# Designing a minibinder against a DUF402 protein from Exiguobacterium

The target was a DUF402 domain-containing protein from Exiguobacterium, or possibly one domain of it. Its binding site lay mostly on β-strands, with an exposed strand running from E51 to Y56, a basic loop at R49 and R50, and an acidic patch formed by D119, D121 and E122. Every structure and binding effect described here was computed, and none was measured.

Target sequence: MKLKGKRLTIQAKKYDERPHYSWEGIVLEQTDKYLLVANTPGRTLHHHRREAIFTYDNYSLEFYPFDADFTVGLDVELTGETTYYCNICLPPILQGDVLSFIDLDLDLVYRDGAWTVVDEDEFLENQKLYHYPIELVERTRTSLLHLQQRIAQQQFPFDGFLDTFIPTVLKMKIGRNDQ

Starting binder, 65 residues: QSEESVEQRIERLAAQAGGRIRVEFLNDDDDEDEEEEEEFIEEYLRFLRRFSIALYDTLRPRLRQ

The predicted pose of the binder on its target:
């Protein structure tokens, strides 16, 4: 299915495969290897467990590889400030116009000039709550190490790929043609 | 005196941080105990970090008071 220019639903799930968060975005690129998705001010997120909708005014560029154990988000604030956020997950799956991934709790965040690992406490708790098999726990930690290496070596998409789309996403917020 | 709900507290603190987030709760959970409210605050903080680290840094200390 060709999705470029169309709305995509994204679902972050827990290991029991129940949606935890969902949101939408516009597909900027689709290849056999990944999706690149954009969001603009007024972006929303549905928190399924609490039945809450969150709306926020920034931009994002979101990278969803089909063959890797992570996602990448590049947030661009209205001030122009940028931050990176990566989830460790099972590989994202595209089915129709819905992209889903099973969140494995560990995240890498670029903040204050450094990358840090966050939510290790959640990872320990969810191992018990969702009964992660030991092979999954080992895979998750290995994927984190591989992602850290990919970042350190500036391998795609950490070679500036997402940053090149910032001018594109900024134009999406103000379209004089749309009145 | 009436106490501020978790939802009202989040909206107030977001407005104090410049009003860059709006939260809409789809159901009224009057039966929630304090443990469920604390769990919701932690889930909300994880959501903020996914959407905006800058806003998360501003709100985290105020939500965990």

In the starting model, binder residues 20 to 26 paired with the target's exposed strand through backbone hydrogen bonds. The binder's helix 2 laid F40, Y44, F47 and F51 against the target, and its helix 3 reached target V109 and R111. Each step below altered the template, meaning the best design up to that point.

## Helix 3 and the paired strand

The first step was I53→T, and benchmarked against the template, it ranked about equally for predicted binding. In helix 3, the binder's isoleucine had packed against target T83, V109 and R111. Threonine, also β-branched but smaller, kept the first two and lost R111, apparently at little cost. The template stayed as it was.

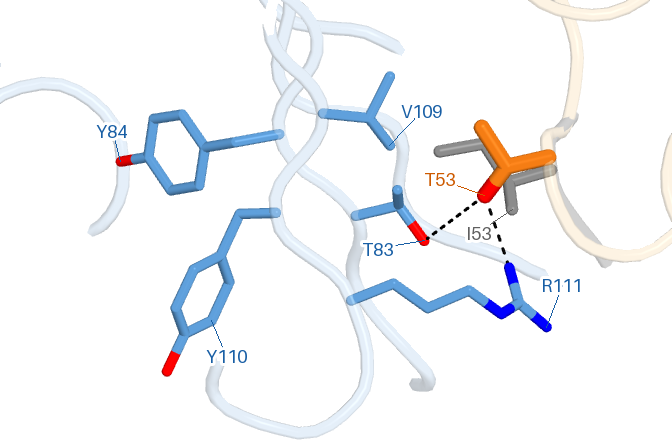
The binder's I53→T near target T83, V109 and R111, with the old side chain gray, the new one orange and target residues blue. Each close-up shows one of several predicted models, with close polar atoms joined by dashes; a bond that most other predictions lack is treated as absent in the text.

N27→K seemed to leave predicted affinity intact. This binder loop residue, just past the strand, had only grazed target E51, whereas lysine lay against it and formed a salt bridge. Binder E43 meanwhile lost its hydrogen bond to target H20. An exposed ion pair competes with water, which may explain the lack of gain, and the swap was dropped.

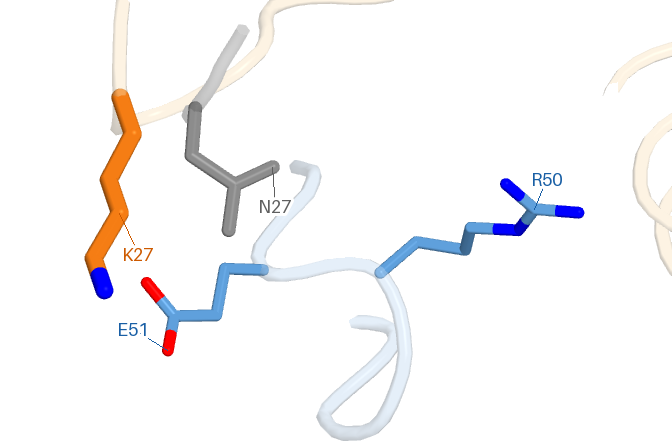
The binder's N27→K beside target R50 and E51.

R22→K left modelled binding essentially unchanged and was not kept. This binder strand residue held target T55 through a backbone hydrogen bond, which lysine made just as arginine had, while keeping a long, positively charged side chain.

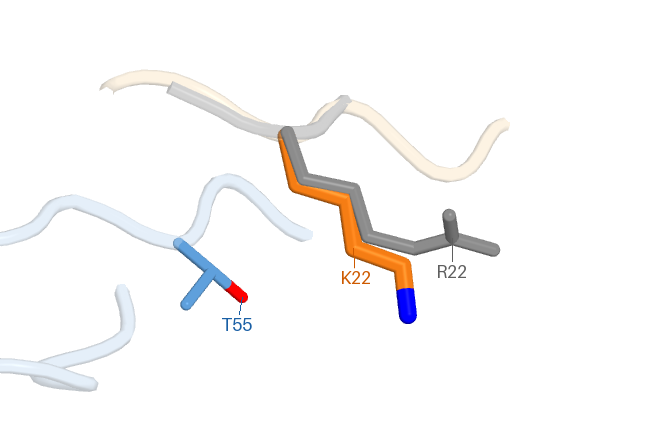
The binder's R22→K opposite target T55.

## Helix 2 and the loops flanking the strand

R46→H was expected to leave binding as it was. From helix 2, the binder's arginine had formed a salt bridge with target E122, while the shorter histidine merely brushed E122 and Y21. Binder E43, F47 and R50 also lost contacts with target H20, Y21 and N87, respectively. The bridge looked dispensable, but the swap offered no reason to change the template.

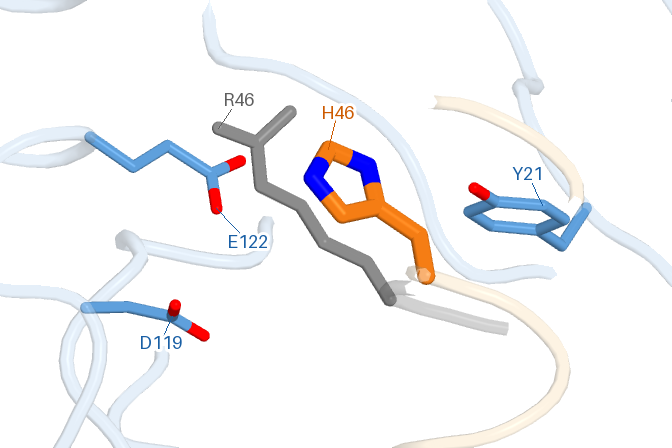
The binder's R46→H near target Y21, D119 and E122.

The double swap R20→D/D29→E ranked about level with the template for predicted binding and was set aside. Aspartate at binder position 20 gave up the salt bridge to target E77 but preserved the backbone hydrogen bond to target D57. Loop position 29 had no lasting target contact with either side chain. That the pair tolerated a charge reversal suggested the backbone mattered more than the charge at position 20.

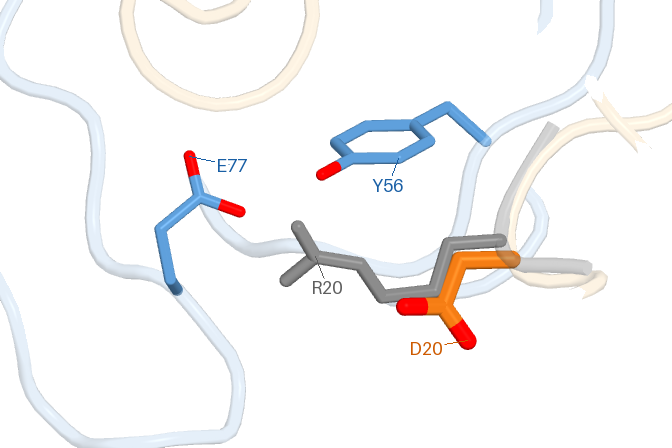
The binder's R20→D near target Y56 and E77.

R46→A appeared to leave predicted affinity where it was, so the template again stood. Alanine removed the bridge to target E122 and made no stable contact of its own, and binder R50 came away from target Y85 and N87. As with histidine, the implication was that little depended on this arginine.

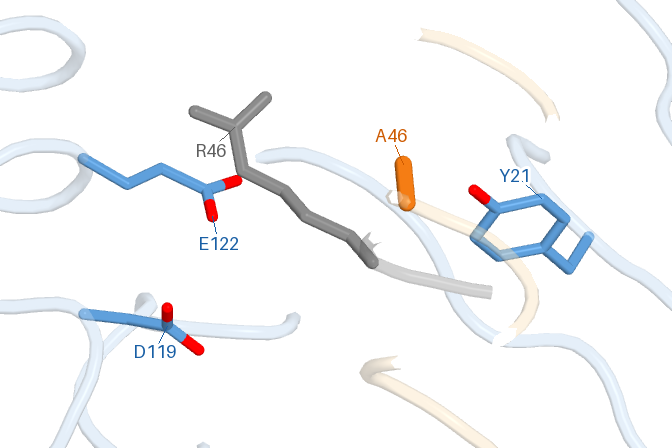
The binder's R46→A near target Y21, D119 and E122.

## The strand pairing and the acidic patch

I21→L strengthened modelled binding and became the template. Both side chains packed from the binder's strand against target Y56. Elsewhere, binder R46 gained a salt bridge to target D121, and the backbone of binder F51 gained a hydrogen bond to target R43. Leucine branches farther from the backbone and may have seated better against the tyrosine, though the contacts alone did not establish why it helped.

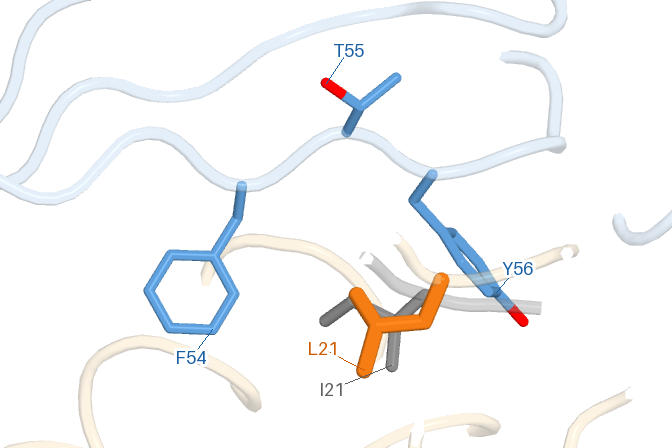
The binder's I21→L beside target F54, T55 and Y56.

R22→N was expected to weaken binding and was discarded. In the new template, the binder's arginine also lay across target T55 and formed a salt bridge with target D57. Asparagine retained only the backbone hydrogen bond. Since lysine had been tolerated with that bond alone, the lost contacts were an incomplete explanation. Asparagine is short, uncharged and a poor strand former, and any of these traits might have counted against it.

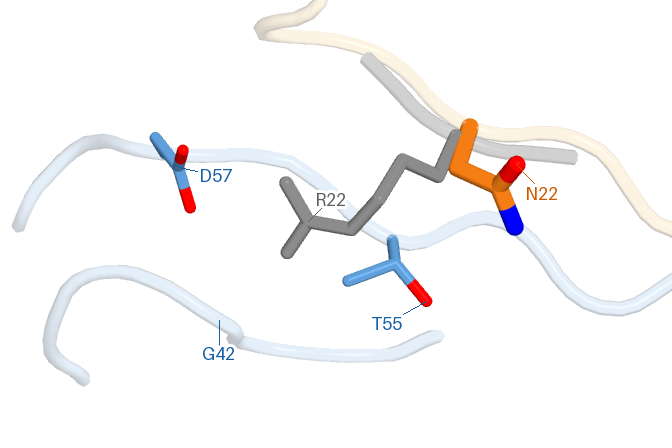
The binder's R22→N near target T55 and D57.

Compared with the template, the R49→V variant ranked lower for predicted binding and was not carried forward. The arginine in the binder's helix 2 had rested on target Y85 and paired with target D119. Valine kept the Y85 contact but could not make the salt bridge, and neighboring binder R46 and R50 lost contacts as well. The missing charge was a plausible cause, as was valine's poor fit to a helix.

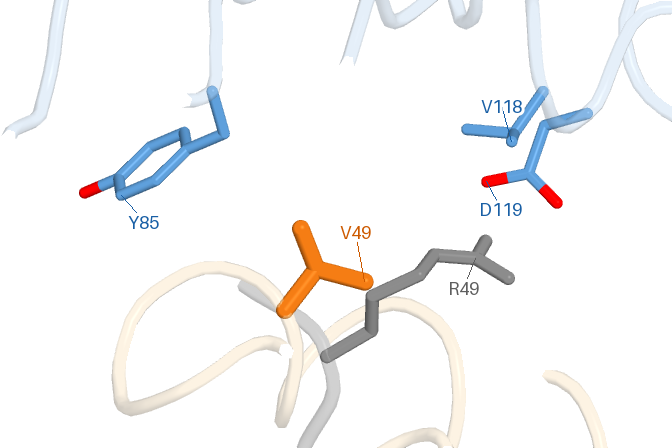
The binder's R49→V near target Y85, V118 and D119.

E24→T/A54→E seemed to enhance predicted affinity, and both swaps entered the template. Threonine, which favors strands, kept the backbone hydrogen bond from binder position 24 to target I53. In helix 3, alanine had touched target E77, whereas glutamate found no steady partner. Binder L21 and F40 now packed on target F54, and F40 also reached target H47, although binder Y44 lost its F54 contact. This repacking may have helped, but neither swap could be credited separately.

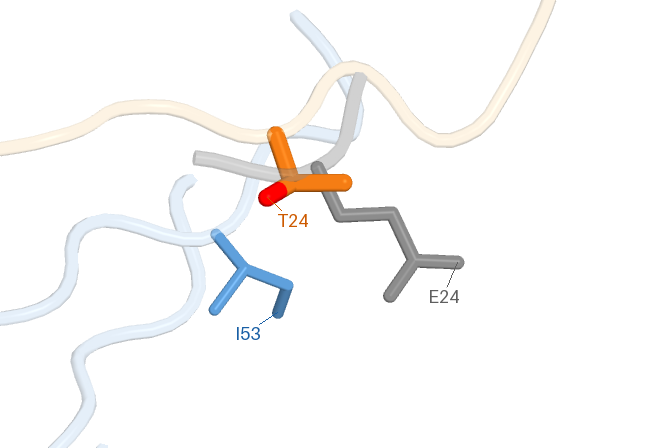
The binder's E24→T opposite target I53.

## The target's basic loop and helix 2

E32→W improved modelled binding and was adopted. The glutamate, in the binder's acidic loop, had made no sustained contact with the target. Tryptophan packed against target R50, and binder E36 joined it with both packing and a salt bridge to the same arginine. A broad aromatic ring suits the flat, cationic end of arginine, so the swap probably gave this loop a foothold.

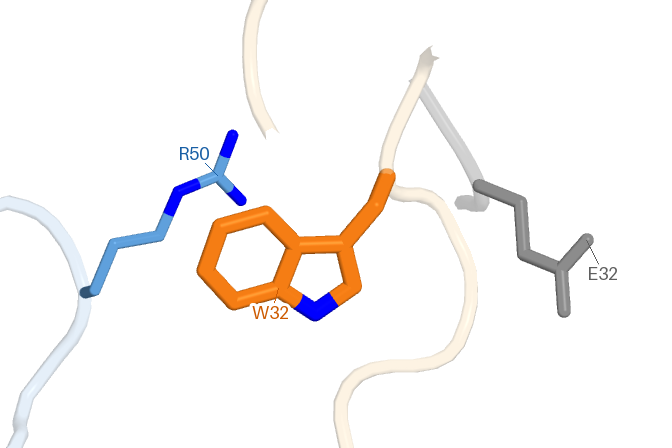
The binder's E32→W beside target R50.

R46→N was expected to make little difference to binding and was left out. By now the binder's arginine formed salt bridges with target D119, D121 and E122, while asparagine only skimmed D119. Together with the histidine and alanine results, this suggested that an impressive network of surface charges could contribute very little.

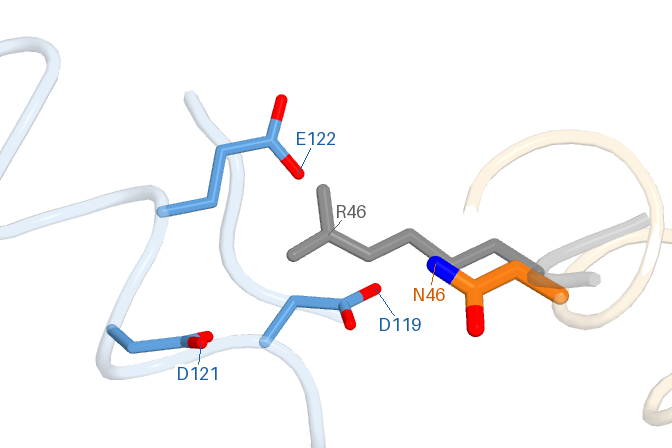
The binder's R46→N facing target D119, D121 and E122.

## The junction of helices 2 and 3, and nearby contacts

Set against the template, F51→I ranked higher for predicted binding and replaced it. At the end of the binder's helix 2, phenylalanine had packed on target Y56 and E77, with a backbone hydrogen bond to target R111. Isoleucine kept Y56, touched target D75 and made its backbone bond to target T83 instead. Binder R50 also gained a salt bridge to target D107. The more compact side chain may have let the helix end settle more comfortably.

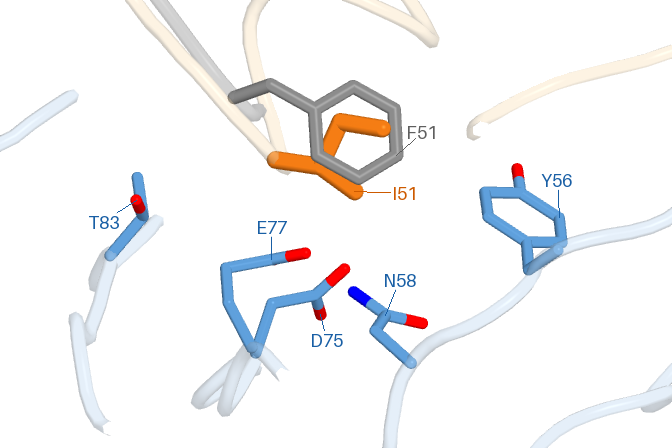
The binder's F51→I among target Y56, D75, E77 and T83.

I53→P appeared to diminish predicted affinity sharply and was rejected. The binder's isoleucine had packed on target V109 and R111. Proline lost V109, although it touched target T83 and R111 and made a backbone hydrogen bond to the latter. Farther away, binder L21 lost target F54 and binder E43 lost its bond to target Y21. Threonine had been tolerated with V109 still engaged, so losing that contact, or proline's constraint on the helix 3 backbone, could have been responsible.

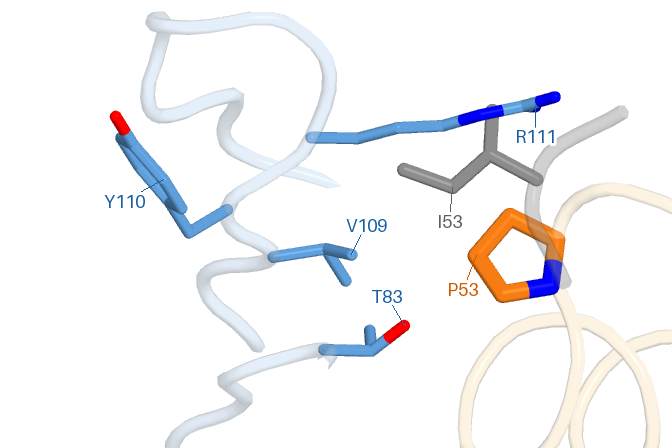
The binder's I53→P near target T83, V109 and R111.

F47→Q left modelled binding about the same and was not retained. From helix 2, the binder's phenylalanine had contacted target Y21, L45 and F54. Glutamine kept only F54 but added a hydrogen bond to target Y56. That bond may have offset the lost packing, so a well-surrounded aromatic ring was not necessarily essential.

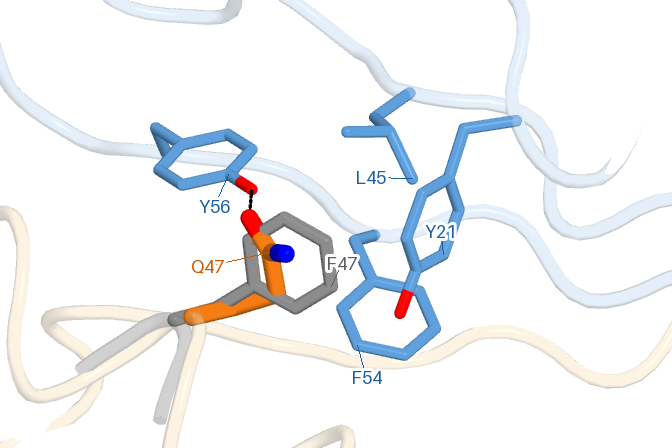
The binder's F47→Q among target Y21, L45, F54 and Y56.

R22→K/E36→D was expected to leave binding much as it was, and the template stood. Lysine kept the backbone bond to target T55 but lost the side-chain contacts with T55 and target D57. Aspartate at binder position 36 stayed on target R50 and also bridged to target R49. Both swaps conserved charge, though a loss at one position could have masked a gain at the other.

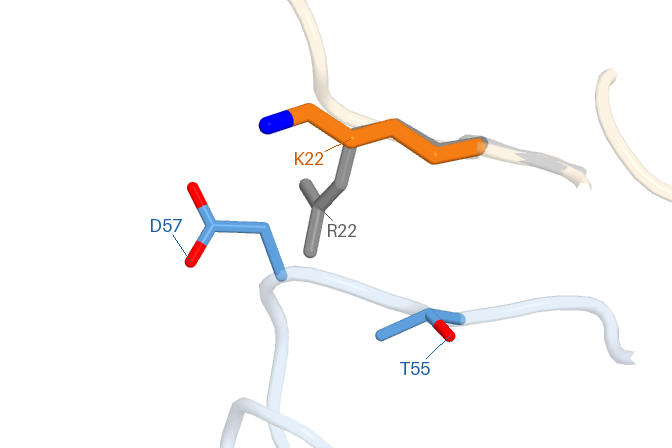
The binder's R22→K near target T55 and D57.

## What the target wants from a binder

The best design carried I21→L/E24→T/E32→W/F51→I/A54→E. It ranked far above the start for predicted binding, and its interface was modelled with confidence.

Final binder: QSEESVEQRIERLAAQAGGRLRVTFLNDDDDWDEEEEEEFIEEYLRFLRRISIELYDTLRPRLRQ

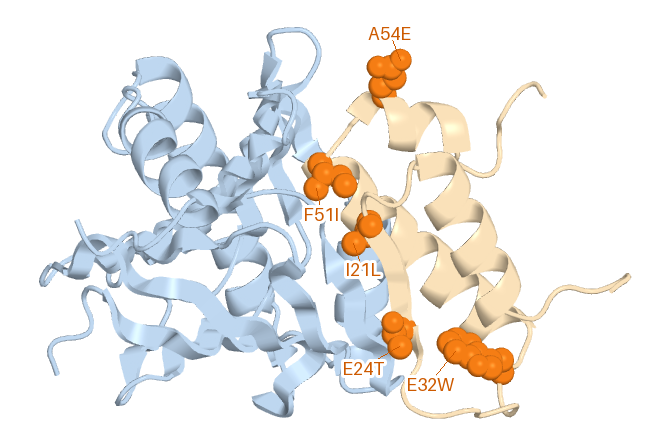
The final complex, with the target pale blue, the binder pale orange and side chains that differ from the start as orange spheres.

The predictions favored a binder strand paired with target E51, I53, T55 and D57, backed by hydrophobic packing on target F54 and Y56. On the binder, that meant leucine at 21 and isoleucine at 51, along with V23, F40 and Y44, which were never varied. They also favored tryptophan at 32 with an acidic residue at 36 against target R50, arginine at 49 facing target D119, and a long basic side chain at 22. Position 53 accepted isoleucine or threonine against target V109, while T24 and E54 were supported only as a pair.

The models argued against asparagine at binder position 22, valine at 49 and above all proline at 53. Positions 46 and 47 were more forgiving than their contacts implied, and an extra salt bridge from position 27 brought no predicted benefit.